Designing an antibody against 4a-hydroxytetrahydrobiopterin dehydratase

A glutamate on a helix, charged among leucines and a phenylalanine, marks this site on Polynucleobacter 4a-hydroxytetrahydrobiopterin dehydratase. The binder is an antibody Fv, its heavy (HC) and light (LC) chains each numbered sequentially. Structures and effects alike come from computed models, and none is measured.

Target: MRPLSKSNPPNSLNDFIADLPDWQVSADSKVLSREFIFPDFKSAFQFMSLCANLAEELNHHPDWSNSWNRVAVSLTTHSANALTQLDLTMAKTMDQFSKDVLAG

Starting design: VH: QVQLQQSGAELMKPGASVKISCKATGYGKYAGISEWVKQRPGHGLEWIGEIDPIIGLINYNEKFKGKATFTADTSSNTAYMQLSSLTSEDSAVYYCARLLLTEDKAVFYWGQGTSVTVSS VL: DIKMTQSPSSMYASLGERVTITCKASQDVDGEVSWFQQKPGKSPKTLIYRASNLNDGVPSRFSGSGSGQDYSLTISSLEYEDMGIYYCLQYYDTPFTFGSGTKLEIK

Backbone model:
């Protein structure tokens, strides 16, 4: 898996991060993190269930925790010791799943 | 099992535009980058470019900038390539492929190809 | 652009023979090489991904090896159904580039 820092232009980490404004990037640029907040536990668990299917499709699983209505997520690609396209796909899709759950 | 179905053969006049579709079915709704490849007799395989609309990835081979334009519809899992200002040099079989990226795999799944013939 | 120099351009081989096809990249491609088989009138079929991983459903007589700039595809015991054209591809960096192909015929 090629790290994003090895990606050839035109696509750089900064270009992709601009489209992920609710995610925090670690100081070493190796981790994306976000906390998702829902109205209740049922909504948080519904979100996690959608993300579980995504994680299985990518064979790529978040480091995450849930406390009642909150889901804390950290994304990195351990085998690459970096962020990769898998982390970006997961972050983008999790954002959409969050919107879908909150709209419904 | 990922399967790719491309739109049918096209007979085109010079100067026209054509749009080729590539619909993926099976697993891979979220995984995968759509790749486009040209094949002419005697020219082997040429990479035209790629699109992943989920992350906003678009890369064109410089040779095909201005010739090819990629779009995609994530809801239907369909990628499109438009070829503009057609000439006889554009007569070829065009393949879509899906580069399915998971933590452990990086596999190209190929469509059946779309023949484009440009004649005067 | 990364050039993939594939050899030989064509070859004849006998049933049961061990066949090796090579690709040399113009720079280190970190194992991001795939091998494809294309039979006449058909789309390419992925044999090998990431230099050495056998794709699902591909017979075990196919194997890939290599690292850095040097990659190879081996057929341990050639079968009649293996006739076709073989291509390597680097997908390490854009533009992705194919080798020129190896036409494999059985004598």

The starting design is the current lead until a mutant outranks it.

1. What does LC Y92->R + D93->E do in CDR-L3? Prediction: the ranking holds about level. The tyrosine's packing and backbone hydrogen bond with target R2 disappear, and the new arginine only grazes target K6 and S7. That grip on R2 seems dispensable.

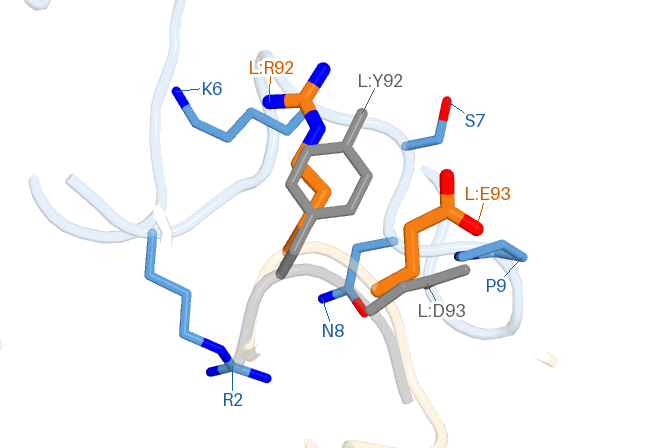
LC Y92->R + D93->E near target R2, K6 and S7, with old side chains gray, new ones orange and target residues blue. Dashes in these pictures mark polar contacts in a single prediction; the description keeps to bonds found in a majority of the models.

2. How does HC G28->E + E103->S fare, in CDR-H1 and CDR-H3? Prediction: there is little change. HC E28 brings like charge near target E57. The serine keeps a backbone hydrogen bond with target L58 and swaps bonds to target H60 and S79 for bonds to target N59, so a small polar residue may suffice.

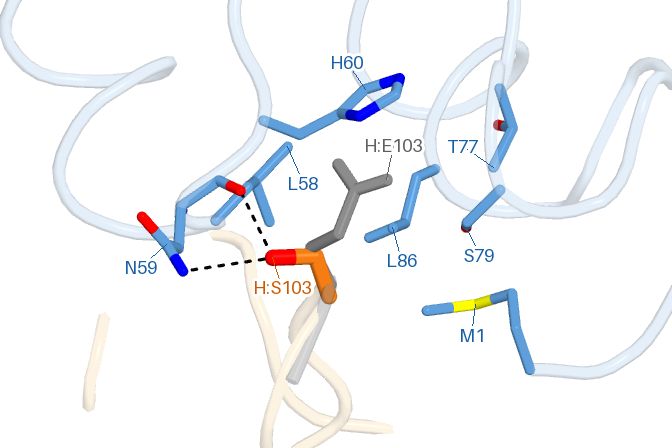
HC E103->S near target L58, N59, H60 and S79.

3. Does HC N59->I in CDR-H2 matter? Prediction: the effect is about neutral. Both side chains merely brush target N11, which suggests a tolerant edge position.

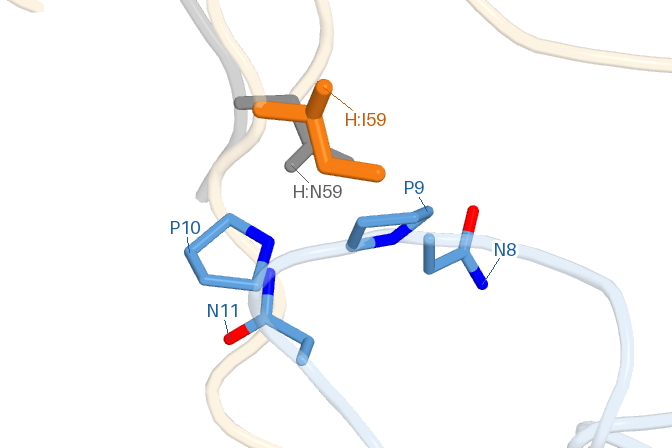
HC N59->I near target P10 and N11.

4. What about HC G28->K + A31->Q + L100->F, across CDR-H1 and CDR-H3? Prediction: the mutant ranks better and becomes the current lead. The lysine packs against target E57, a plausible charge match, while HC Y30 shifts toward target L58 and T89. HC Q31 loses the alanine's backbone bond to E57, and HC F100 makes no lasting contact. No single mutation can take the credit.

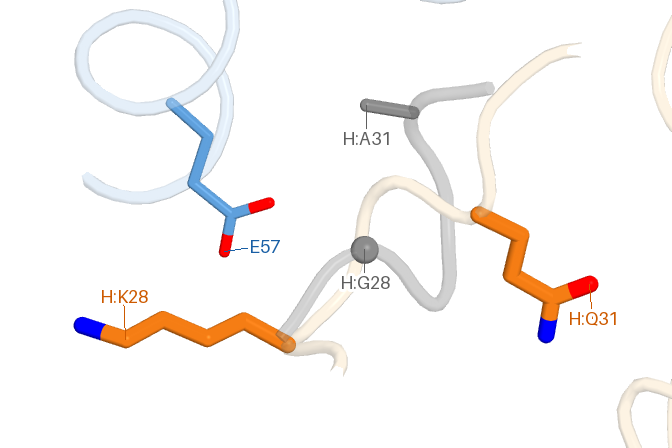
HC G28->K + A31->Q near target E57, with the old binder laid onto the new pose.

5. Can CDR-H3 take the charge reversal HC D104->K? Prediction: the calculation disfavors it. Lysine still rests against target N59 but lacks the aspartate's hydrogen bond, probably because it cannot accept one.

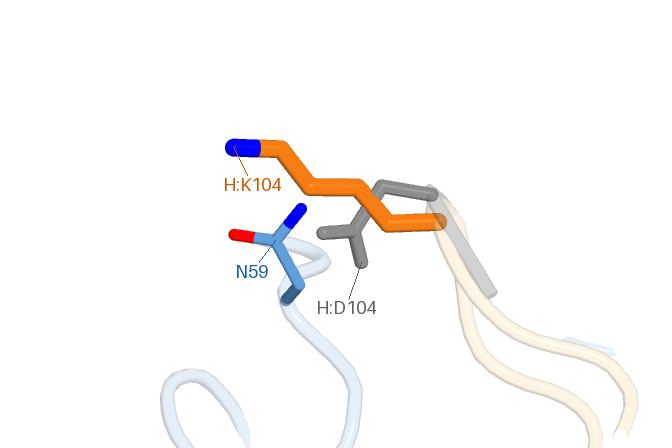
HC D104->K beside target N59.

6. What follows from HC D52->N + N59->I + L101->Y, in CDR-H2 and CDR-H3? Prediction: the effect is negative. HC N52 bonds to target Q85, the tyrosine adds packing on target L86, and HC E50 forms a salt bridge with target R2. Lost CDR-H1 packing on target F97 and T89 may outweigh these gains.

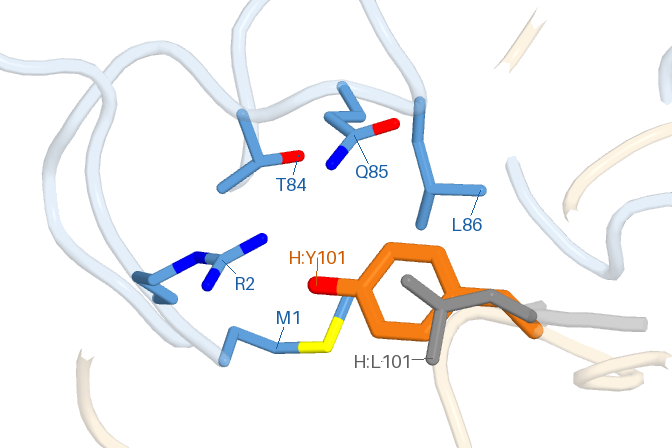
HC L101->Y near target M1, Q85 and L86.

7. And HC L101->Y + LC F96->Y, one in each third CDR? Prediction: the pair is expected to hurt. HC Y101 lies against target M1 as leucine did, and LC Y96 gains a hydrogen bond to target R2. These contacts leave the drop unexplained.

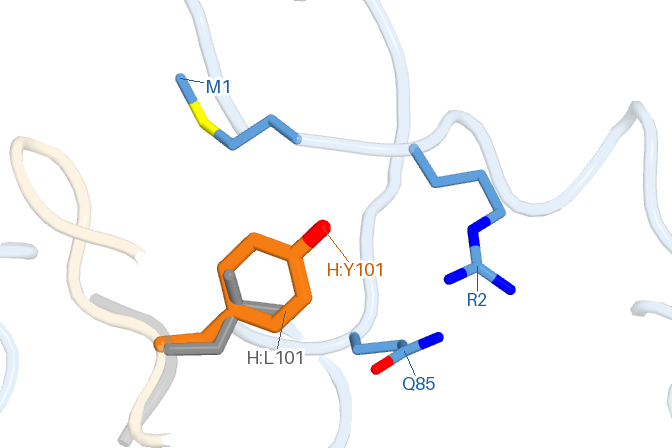
HC L101->Y near target M1, R2 and Q85.

8. What does HC G32->H do in CDR-H1? Prediction: it is favored, and this mutant becomes the current lead. Neither residue holds a contact with the target, but HC Y30 moves from target L58 and T89 onto N53, L54 and F97. Replacing a flexible glycine may reshape the loop and reseat the ring.

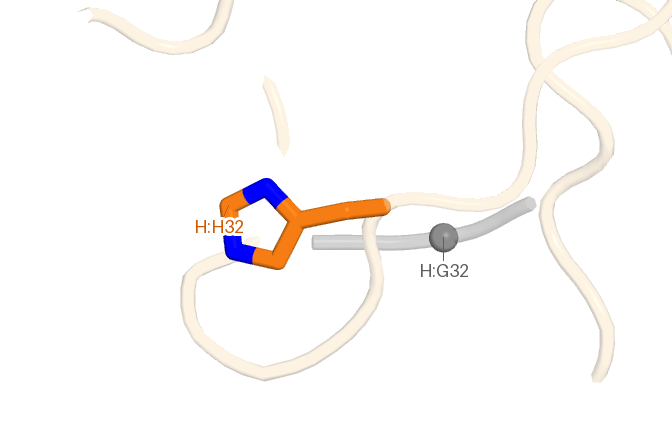
HC G32->H, with no target residue close enough to draw.

9. How does HC E103->L in CDR-H3 compare? Prediction: it ranks far worse. The glutamate's bonds to target L58, H60 and S79 vanish, the pose shifts, and the leucine ends up on target L13. A hydrocarbon side chain apparently cannot serve this polar spot.

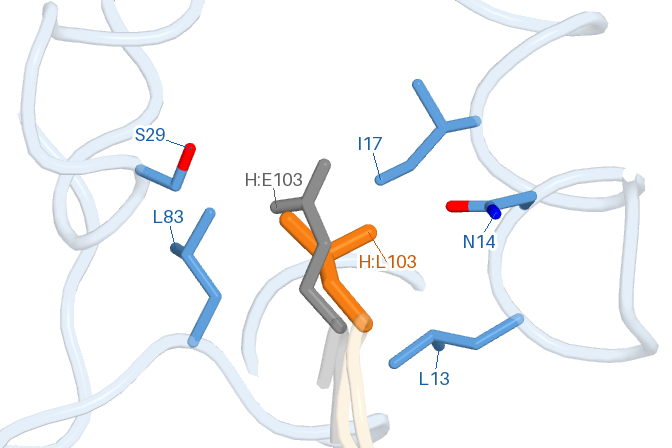
HC E103->L near target L13, with the old binder laid onto the new pose.

10. What comes of HC N59->Q + L101->M, in CDR-H2 and CDR-H3? Prediction: the ranking is essentially unchanged. Glutamine packs on target P10 as asparagine did, and methionine keeps target M1 while letting go of Q85. Both swaps preserve much of the old chemistry.

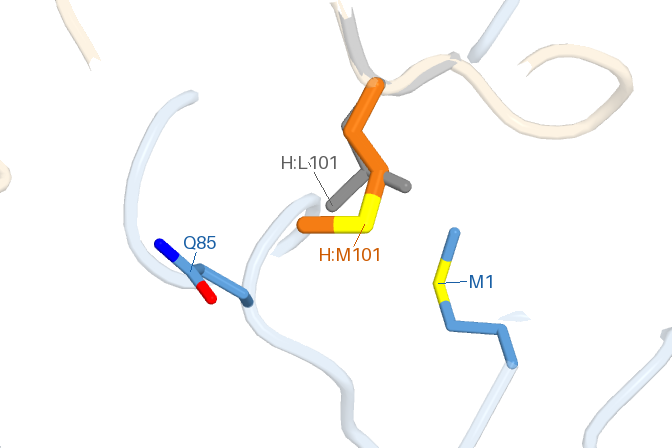
HC L101->M near target M1 and Q85.

11. What does HC L101->Y + LC F96->Y do with HC H32 in place? Prediction: the effect is positive, making this the current lead. HC Y101 covers target M1 and Q85 as leucine did, and LC Y96 has no stable contact. HC E103 gains packing on target T77 but loses its backbone bond to target L58, and HC D104 packs on target N59. Since the same pair was disfavored in mutant 7, its value appears to depend on HC H32.

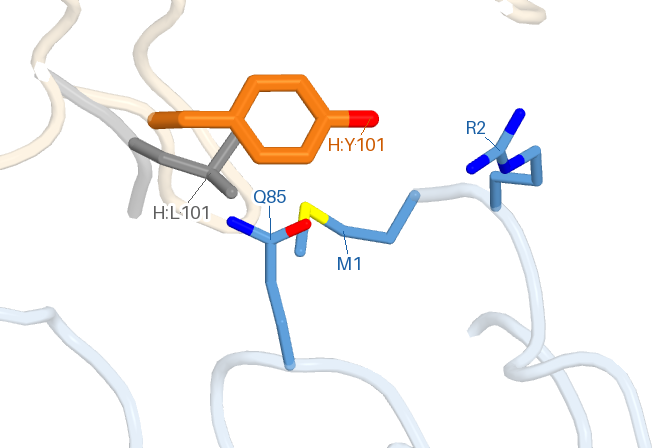
HC L101->Y beside target M1, R2 and Q85.

12. Where does HC Y30->L + I55->R + I58->V lead, in CDR-H1 and CDR-H2? Prediction: it is strongly disfavored. The model cannot place this antibody with confidence. Losing the ring against target L54 and F97 could be responsible, as could putting a charge where HC I55 met target F16, L88 and T89.

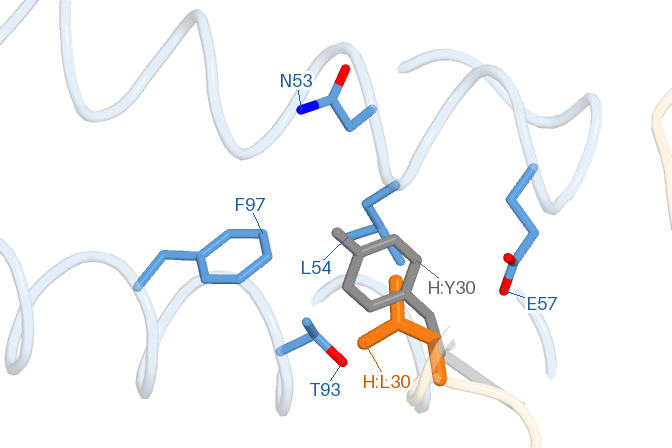
HC Y30->L near target N53, L54, E57 and F97, with the mutant laid onto the earlier pose.

13. Does LC E32->H in CDR-L1 make a difference? Prediction: it ranks worse. The glutamate only skims target M1 and R2, and histidine keeps neither contact. Negative charge may suit this positive end of the target, though HC D104 also loses packing on target N59.

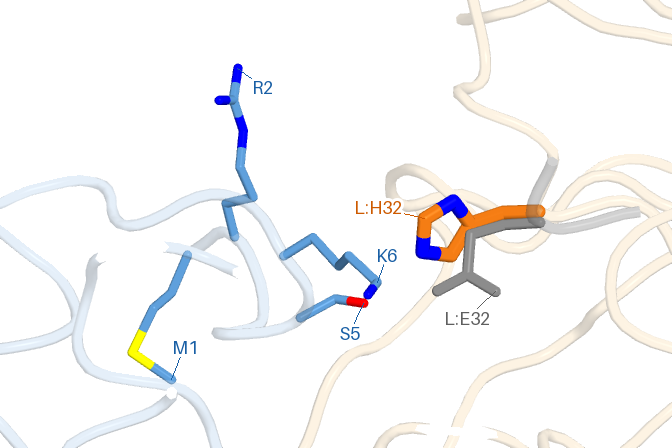
LC E32->H near target M1, R2 and K6.

14. How about HC K29->R + Y30->D + LC R50->E, in CDR-H1 and CDR-L2? Prediction: the effect is strongly negative. HC R29 packs on target E57 and F97, and LC E50 makes no lasting contact. The aspartate gives up the tyrosine's broad packing and sets an acid near target E57, making it the likeliest cause.

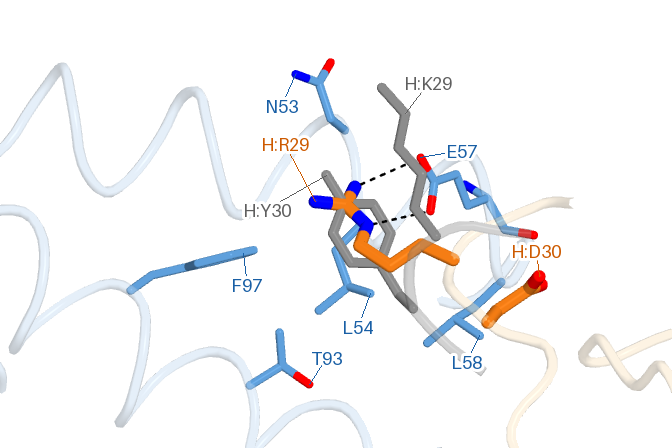
HC K29->R + Y30->D near target L54, E57 and F97.

15. What happens with HC Y30->A + N59->S, in CDR-H1 and CDR-H2? Prediction: it is expected to hurt greatly. Alanine keeps the backbone bond to target E57 but no longer reaches N53, L54 or F97, and serine drops a bond to target N11. Given the earlier tolerance at HC 59, the missing ring probably matters more.

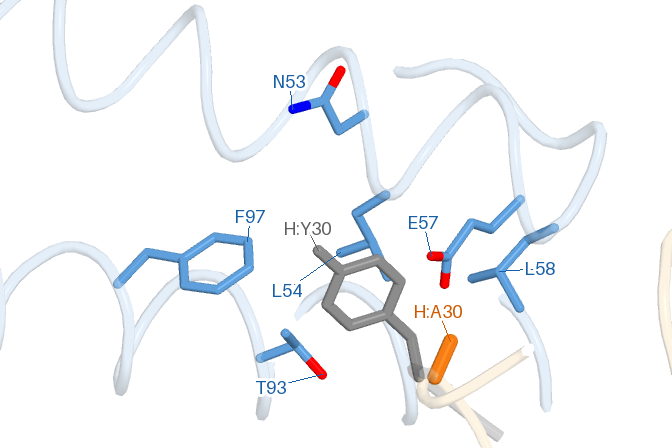
HC Y30->A near target N53, L54, E57 and F97.

16. What does HC Y101->G + E103->I do to CDR-H3? Prediction: the mutant ranks far worse. Glycine abandons target M1 and Q85. Isoleucine packs on M1 but cannot bond to target S79, and HC D104 loses its bond to target N59. This echoes mutant 9, though either mutation could contribute.

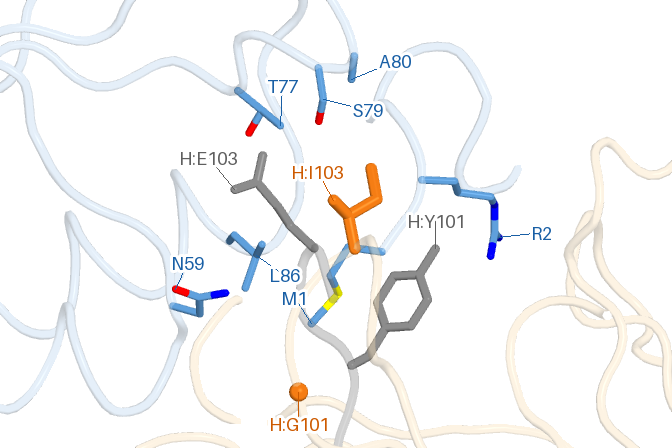
HC Y101->G + E103->I near target M1, T77, S79 and L86.

17. How does HC I54->Q in CDR-H2 fare? Prediction: the calculation disfavors it. Glutamine trades packing on target T89 for a hydrogen bond to target T93. An exposed bond competes with water and may be worth less than the nonpolar contact.

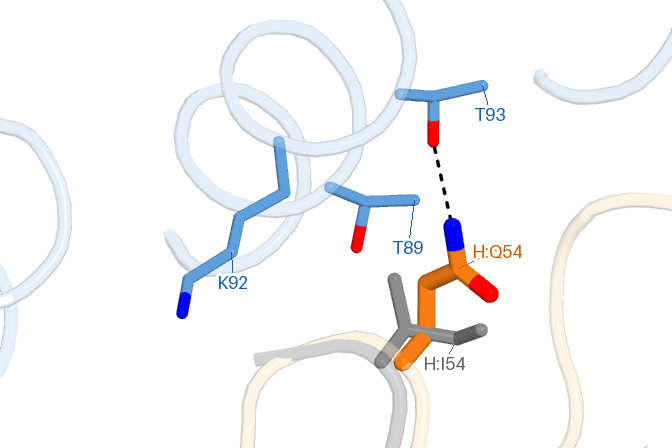
HC I54->Q near target T89, K92 and T93.

The overall best is mutant 11, which carries HC G28->K + A31->Q + G32->H + L100->F + L101->Y + LC F96->Y. It ranks far better than the start, with a confidently modelled interface.

Final design: VH: QVQLQQSGAELMKPGASVKISCKATGYKKYQHISEWVKQRPGHGLEWIGEIDPIIGLINYNEKFKGKATFTADTSSNTAYMQLSSLTSEDSAVYYCARLFYTEDKAVFYWGQGTSVTVSS VL: DIKMTQSPSSMYASLGERVTITCKASQDVDGEVSWFQQKPGKSPKTLIYRASNLNDGVPSRFSGSGSGQDYSLTISSLEYEDMGIYYCLQYYDTPYTFGSGTKLEIK

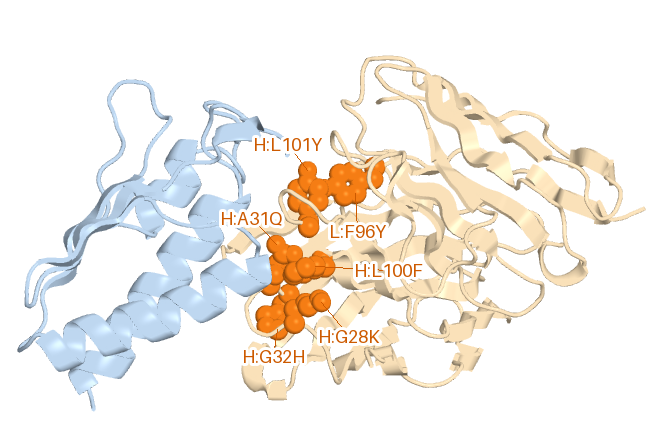
The final complex, target pale blue and binder pale orange, with side chains that differ from the start as orange spheres.

So what does this target want? The predictions favor a large ring at HC 30 against target N53, L54 and F97, with CDR-H1 backbone bonds to target E57 and histidine over glycine at HC 32. Every mutant lacking that tyrosine ranks far worse, although each carries other mutations too. In CDR-H2, they favor nonpolar side chains at HC 54 and, less certainly, HC 55, facing target F16, L88 and T89.

In CDR-H3, the predictions favor bulk at HC 101 over target M1, a polar residue at HC 103 near target S79, and aspartate at HC 104 for target N59. Keeping the acid at LC 32 is also favored, while HC 59 and LC 92 look tolerant. The changes to avoid are a hydrophobic HC 103, a lysine at HC 104, and giving up nonpolar packing merely to add a hydrogen bond.